Client: How does a binder cover a site where acidic side chains crowd around nonpolar ones? My target is a HicB-like antitoxin domain-containing protein from Pseudomonadota.

Target: MLSYPVILTPDTNGTLLVTCPDLPEVTTFGEDEAEALARAVDALETMIAARIDDREDVPLPSEPGEGQRAVRLSALTAAKVLLYAEMRAQGVRKAELARRLHWHMPQVDRLIDLNHASRLDQIEAALAALGKRLDVTVKAA

Starting minibinder: EEKRKLRKAKRYLQKFLAAMAQGDEEKAEKALEKAKEVAKESPEAMIKVAEDYAEKIGKLFGKPLDKFLKVMKEALKQ

Here is the predicted structure of the unmutated complex.
Amino acid sequence: MLSYPVILTPDTNGTLLVTCPDLPEVTTFGEDEAEALARAVDALETMIAARIDDREDVPLPSEPGEGQRAVRLSALTAAKVLLYAEMRAQGVRKAELARRLHWHMPQVDRLIDLNHASRLDQIEAALAALGKRLDVTVKAA
Amino acid sequence: EEKRKLRKAKRYLQKFLAAMAQGDEEKAEKALEKAKEVAKESPEAMIKVAEDYAEKIGKLFGKPLDKFLKVMKEALKQ
């Protein structure tokens, strides 16, 4: 799915600073690794949502470097980000996508709103209007 | 709604801290101006987020974070 590399940098007290090579604006922290990684998910979603709001490109994840950790976005969030990325790649704005689907603009707005719990069938319909299809795989934890 | 307000506040605090770490003063000022707008809209969310960051990572970003908090509190006094 979408997993972003993160860099955990300890300070003198063991607090871990979290940064992301793909999204330089991501800055958060944790008192231990588990907290840092949990906060990294929220920080990534926050900055990806900000890029979507500002109509900017969202970089897809690079491969983690040696020793770097990775933070996995939820399947729903990943699907929304990939839909937005495909719209950007094709130059299809929200109004045109709504026209293709015979939807009102707020329905498209919600599909790329990371704070909204969208239905999977609507995301699939939007991707189909872009000539794309979701492929879903279940893997061992 | 509360989750959205908190994320909006975190957005500009993160942008400010990243810009300060990069030495990009122009981006830092832009993020600060946007943060003032968020503070007027959602003052409790902005202060809560900024104070949480100050408590947890103030040693790494002490001066920039103190500046951010001062500006937010001054903006709320109008």

Consultant: It has to bury nonpolar surface while leaving charges with water or a partner. The starting design approaches with helix 1, helix 3 and the following loop. Every structure and binding effect here is computed, not measured. Each trial is compared with the baseline, the best design so far.

Client: What does F61T do in that loop?

Consultant: It ranks worse. Phe61 rests against the target's Leu17 and Thr27, and small, polar threonine probably cannot replace that cover. The variant has no reliable pose.

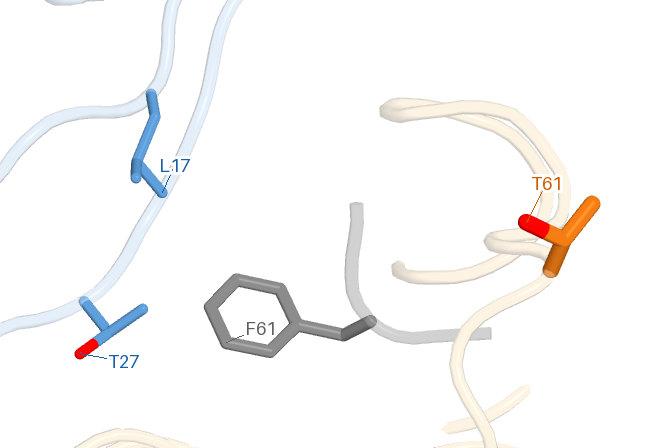
F61T is overlaid on the earlier pose, with the old side chain gray, the new orange, and target Leu17 and Thr27 blue. Throughout, dashed lines are the polar contacts of just the one model drawn; the discussion ignores those that don't recur across predictions.

Client: And K59E, nearby?

Consultant: It is predicted to bind far better and becomes the baseline. Lys59 only grazes target Asn13, whereas Glu59 makes a backbone hydrogen bond to target Asp11 and a hydrogen bond to Thr12, plausibly securing the binder's loop.

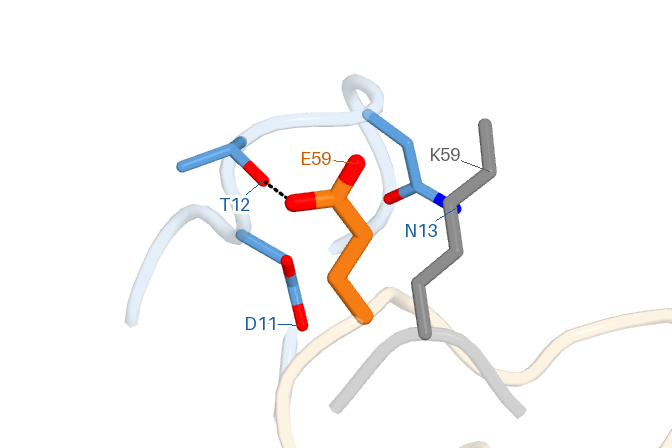
K59E is shown with target Asp11, Thr12 and Asn13.

Client: What about R11W in helix 1?

Consultant: That ranks far worse. Arg11 lies against target Ala50 and forms a salt bridge with Asp53. Tryptophan cannot supply that charge, and the binder's placement becomes uncertain.

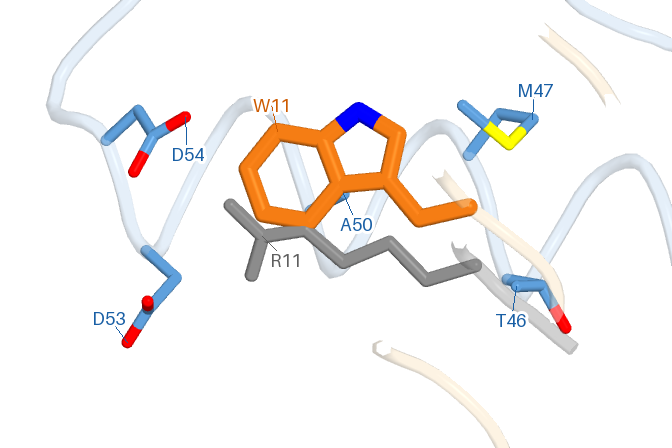
R11W appears with target Ala50, Asp53 and Asp54.

Client: Q14M, on the same helix?

Consultant: This mutation ranks better and is kept. Gln14 hydrogen-bonds to the target backbone at Thr27 and Ala43. Met14 gives up those bonds but nestles among target Val26, Thr27, Ala43, Thr46 and Met47, suggesting that this patch favors nonpolar contact.

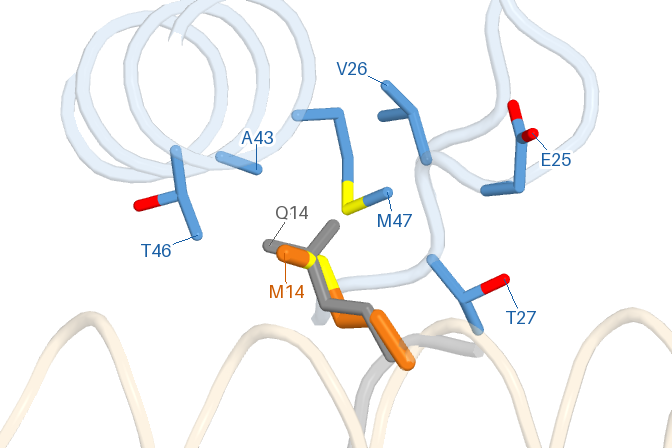
Q14M is drawn among target Val26, Thr27, Ala43, Thr46 and Met47.

Client: How does R11W fare alongside Met14?

Consultant: It is predicted to bind worse. Trp11 now settles against target Met47 and Ala50, which apparently does not repay the lost bridge to Asp53.

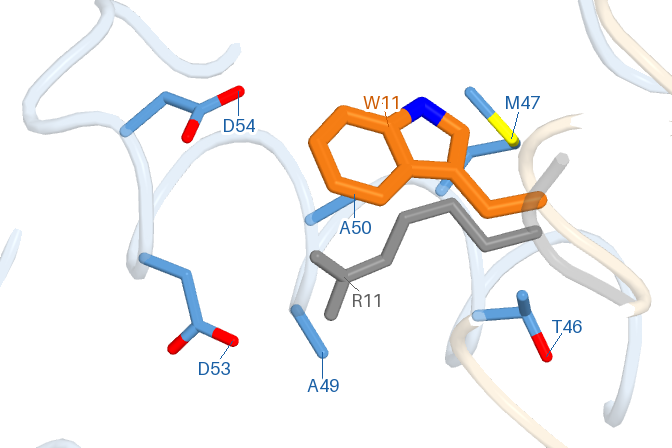
R11W is shown with target Met47, Ala50 and Asp53.

Client: R4K, early in helix 1?

Consultant: The ranking hardly moves. Arg4 pairs with target Asp113 and touches Asn115, while Lys4 merely brushes both, so that salt bridge seems dispensable.

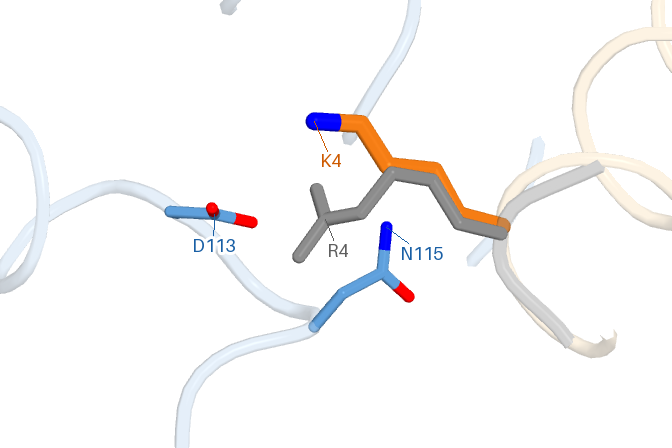
R4K appears beside target Asp113 and Asn115.

Client: And K15D, farther along?

Consultant: It is predicted to destabilize the complex greatly. Lys15 lies along target Glu25 and Met47 and pairs with Asp54. Those acids would probably repel aspartate, though no dependable pose emerges to show it.

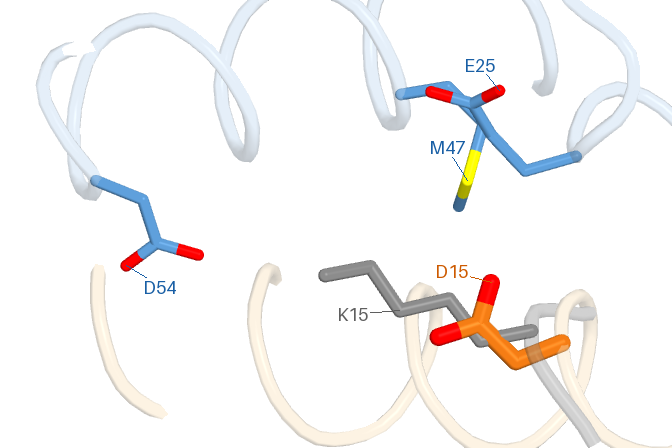
K15D is drawn with target Glu25, Met47 and Asp54.

Client: What of K10N, also in helix 1?

Consultant: It ranks about level, so the baseline stays. Lys10's salt bridge to target Asp42 disappears, and Asn10 finds no lasting partner. Binder Arg7 also pairs with that acid, perhaps cushioning the loss.

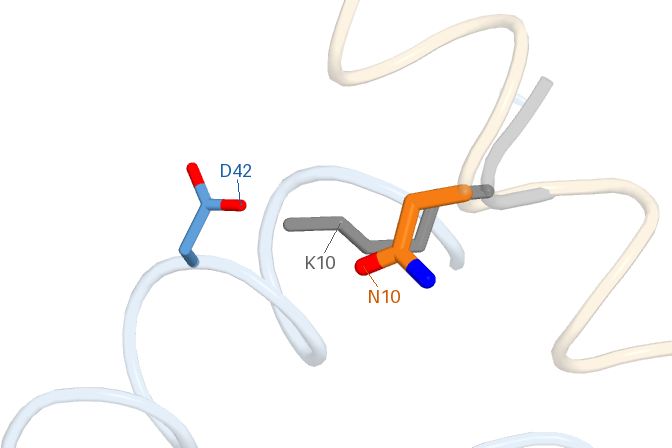
K10N is shown beside target Asp42.

Client: Suppose helix and loop change together, with R11F/I57K?

Consultant: The pair ranks worse. Phe11 meets target Met47 and Ala50 but forfeits the Asp53 bridge. Lys57 keeps the backbone hydrogen bond to target Asn13 but loses isoleucine's contact with Phe29. Binder Arg7 and Lys15 also lose salt bridges, and neither mutation can be blamed alone.

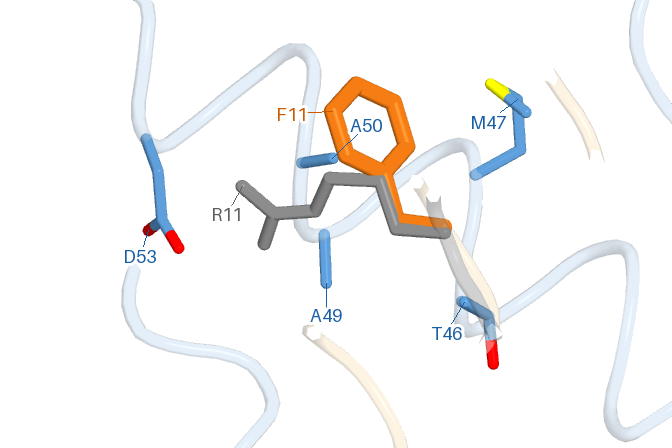
R11F appears with target Met47, Ala50 and Asp53.

Client: And M14K/G58I?

Consultant: Predicted binding is far worse, with no trustworthy pose. Lysine would put a charge in Met14's largely nonpolar niche. Isoleucine might strain the loop where Gly58 skims target Asp11, Asn13 and Thr15. This trial cannot separate the two.

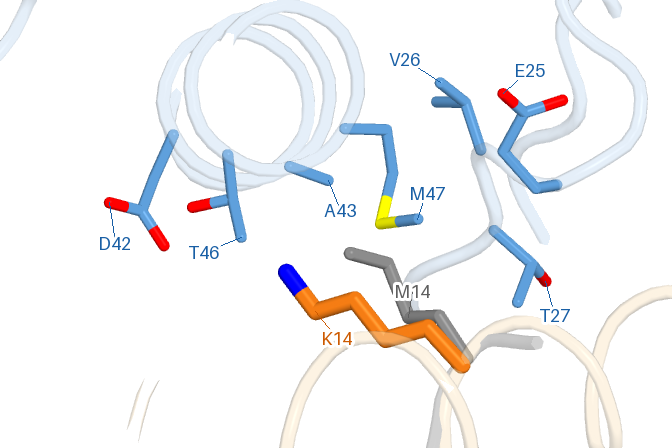
M14K is drawn among target Val26, Ala43, Thr46 and Met47.

Client: G58N/F61M, both in the loop?

Consultant: Together they rank worse. Asn58, like glycine, scarcely reaches the target. Phe61 covers target Leu17, Thr27 and Phe29 in this baseline, but Met61 retains only Thr27. Binder Lys56 also loses its bridge to target Glu35, so several losses may contribute.

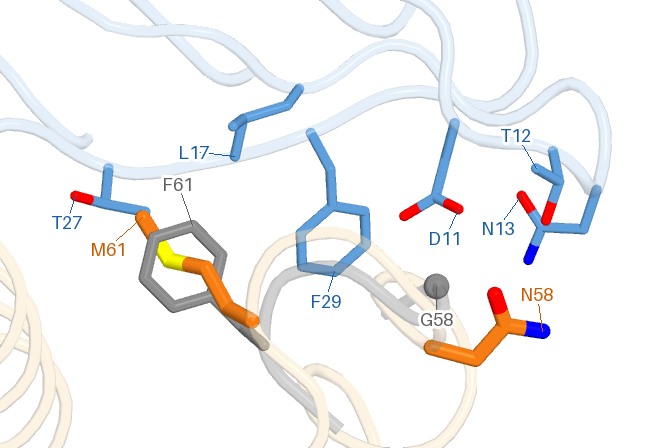
G58N/F61M is shown with target Asp11, Asn13, Leu17, Thr27 and Phe29.

Client: Back in helix 1, what does R7S do?

Consultant: Predicted binding is essentially unchanged, and Arg7 stays. It bridges to target Asp42 and Glu45 and hydrogen-bonds to Asn115, whereas Ser7 only grazes target Thr46 and Asn115. The contacts do not explain why this costs so little.

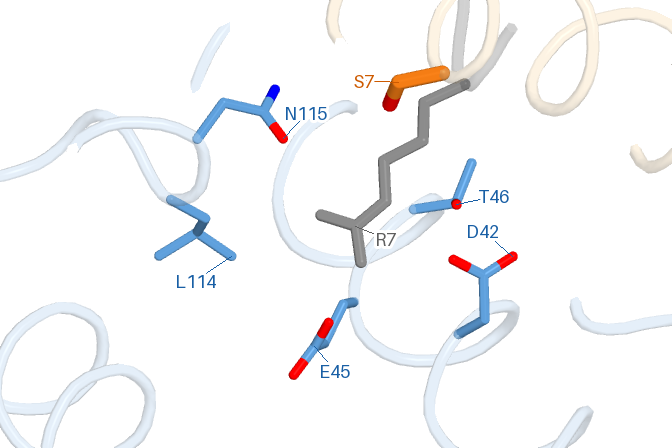
R7S appears with target Asp42, Glu45, Thr46 and Asn115.

Client: L17G, in the same helix?

Consultant: It ranks far worse and cannot be placed with confidence. The binder's Leu17 leans on target Thr27. Glycine removes that side chain and may also loosen the helix.

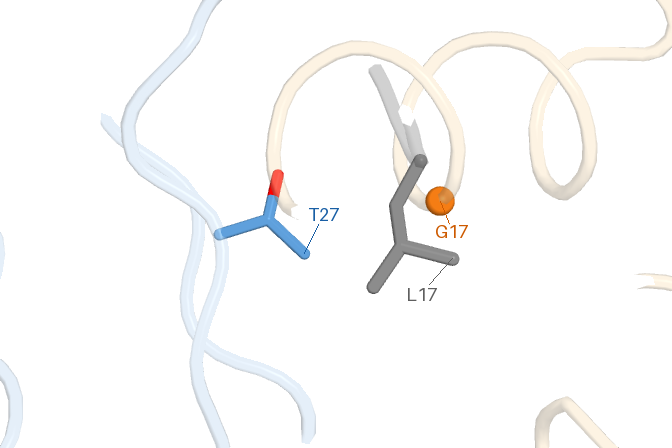
L17G is drawn beside target Thr27.

Client: What about F61M alone?

Consultant: It is predicted to destabilize the complex. Met61 keeps target Phe29 but loses Leu17 and Thr27, suggesting that a flexible chain spans these strands less well than a ring.

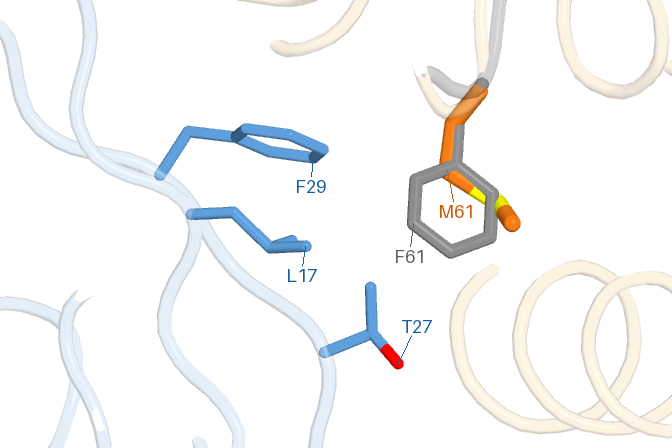
F61M is shown with target Leu17, Thr27 and Phe29.

Client: And L60M/P64A, in the loop and helix 4?

Consultant: This ranks better, and both mutations join the baseline. Leu60 touches target Asp11 and makes a backbone hydrogen bond to it. Met60 loses the bond but reaches target Leu17 as well as Asp11. Neither Pro64 nor Ala64 steadily contacts the target, yet alanine could affect its helix, so the credit cannot be assigned.

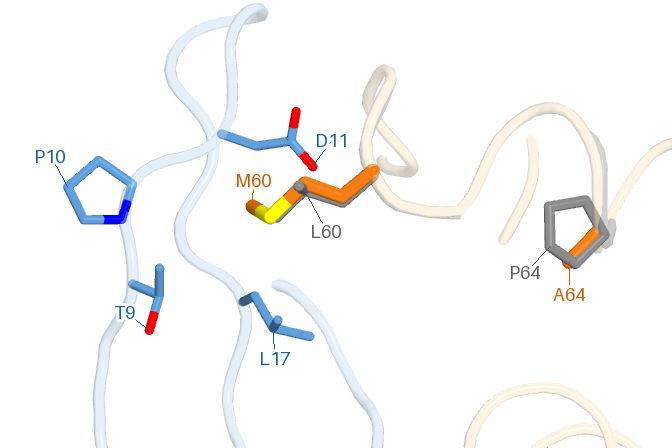
L60M/P64A appears with target Thr9, Pro10, Asp11 and Leu17.

Client: Then M60F?

Consultant: It is predicted to bind worse. Phe60 loses Met60's contact with target Leu17 and hardly meets Asp11. The rigid ring probably fits this spot poorly.

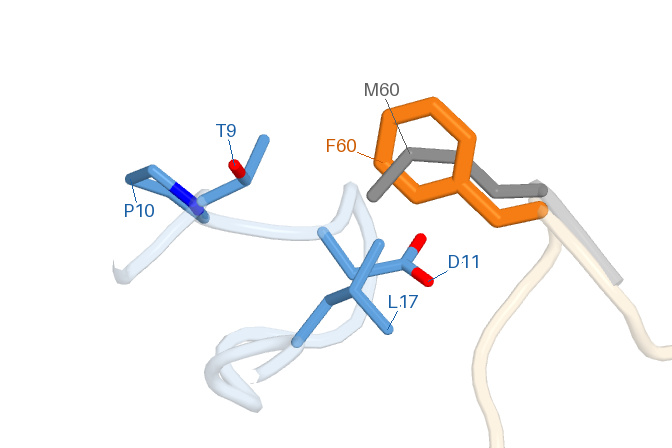
M60F is drawn with target Asp11 and Leu17.

Client: How about K10Y in helix 1?

Consultant: That ranks far worse. Tyr10 trades the bridge to target Asp42 for a hydrogen bond to Thr27's backbone and contact with Ala43, Thr46 and Met47. The pose shifts, and binder Arg4 and Arg7 lose salt bridges. Since asparagine is tolerated here, the likely cause is the ring intruding on the patch that binder Met14 occupies.

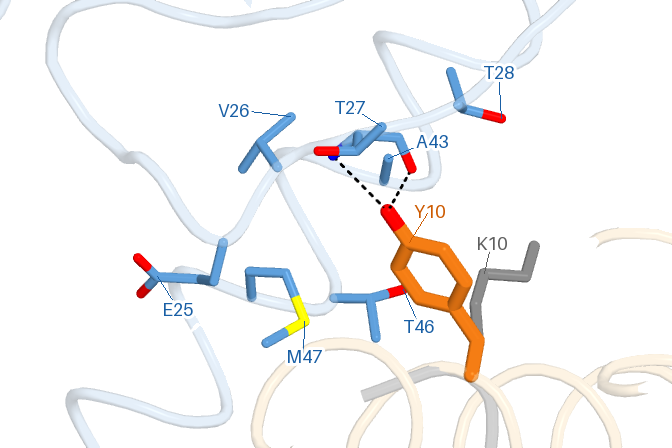
K10Y is shown with target Thr27, Ala43, Thr46 and Met47.

Client: Which design comes out best overall?

Consultant: The one carrying Q14M/K59E/L60M/P64A. It ranks far better than the start, and its predicted interface is confident.

Final design: EEKRKLRKAKRYLMKFLAAMAQGDEEKAEKALEKAKEVAKESPEAMIKVAEDYAEKIGEMFGKALDKFLKVMKEALKQ

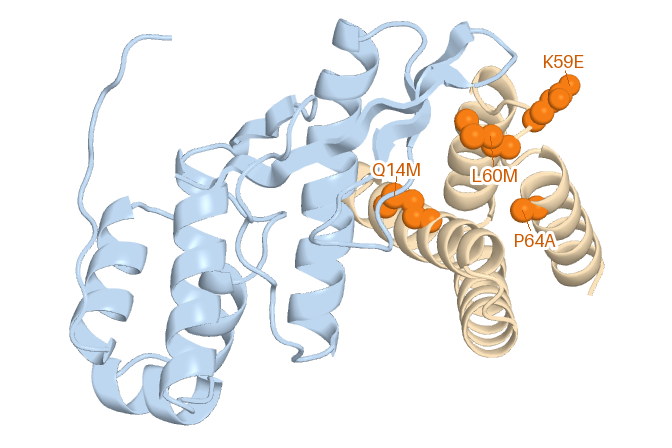
The whole complex shows the target pale blue, the binder pale orange, and side chains changed from the start as orange spheres.

Client: So what does this target want from a binder?

Consultant: The predictions favor a nonpolar center with selected charges beside it. On helix 1, that means methionine at 14, leucine at 17, and positive residues at 11 and 15 facing target Asp53 and Asp54. In the loop, they favor glutamate at 59 for hydrogen bonding and phenylalanine at 61 across the target's strands, plus flexible methionine at 60, whose gain comes paired with Ala64. Binder Asp52, Tyr53 and Lys56 also make contact, but no trial mutates them.

The salt bridges from binder positions 4, 7 and 10 each look expendable individually. The predictions argue against aromatic rings at 10, 11 or 60, an acid at 15, glycine at 17, smaller side chains at 61 and, less certainly, a charge at 14.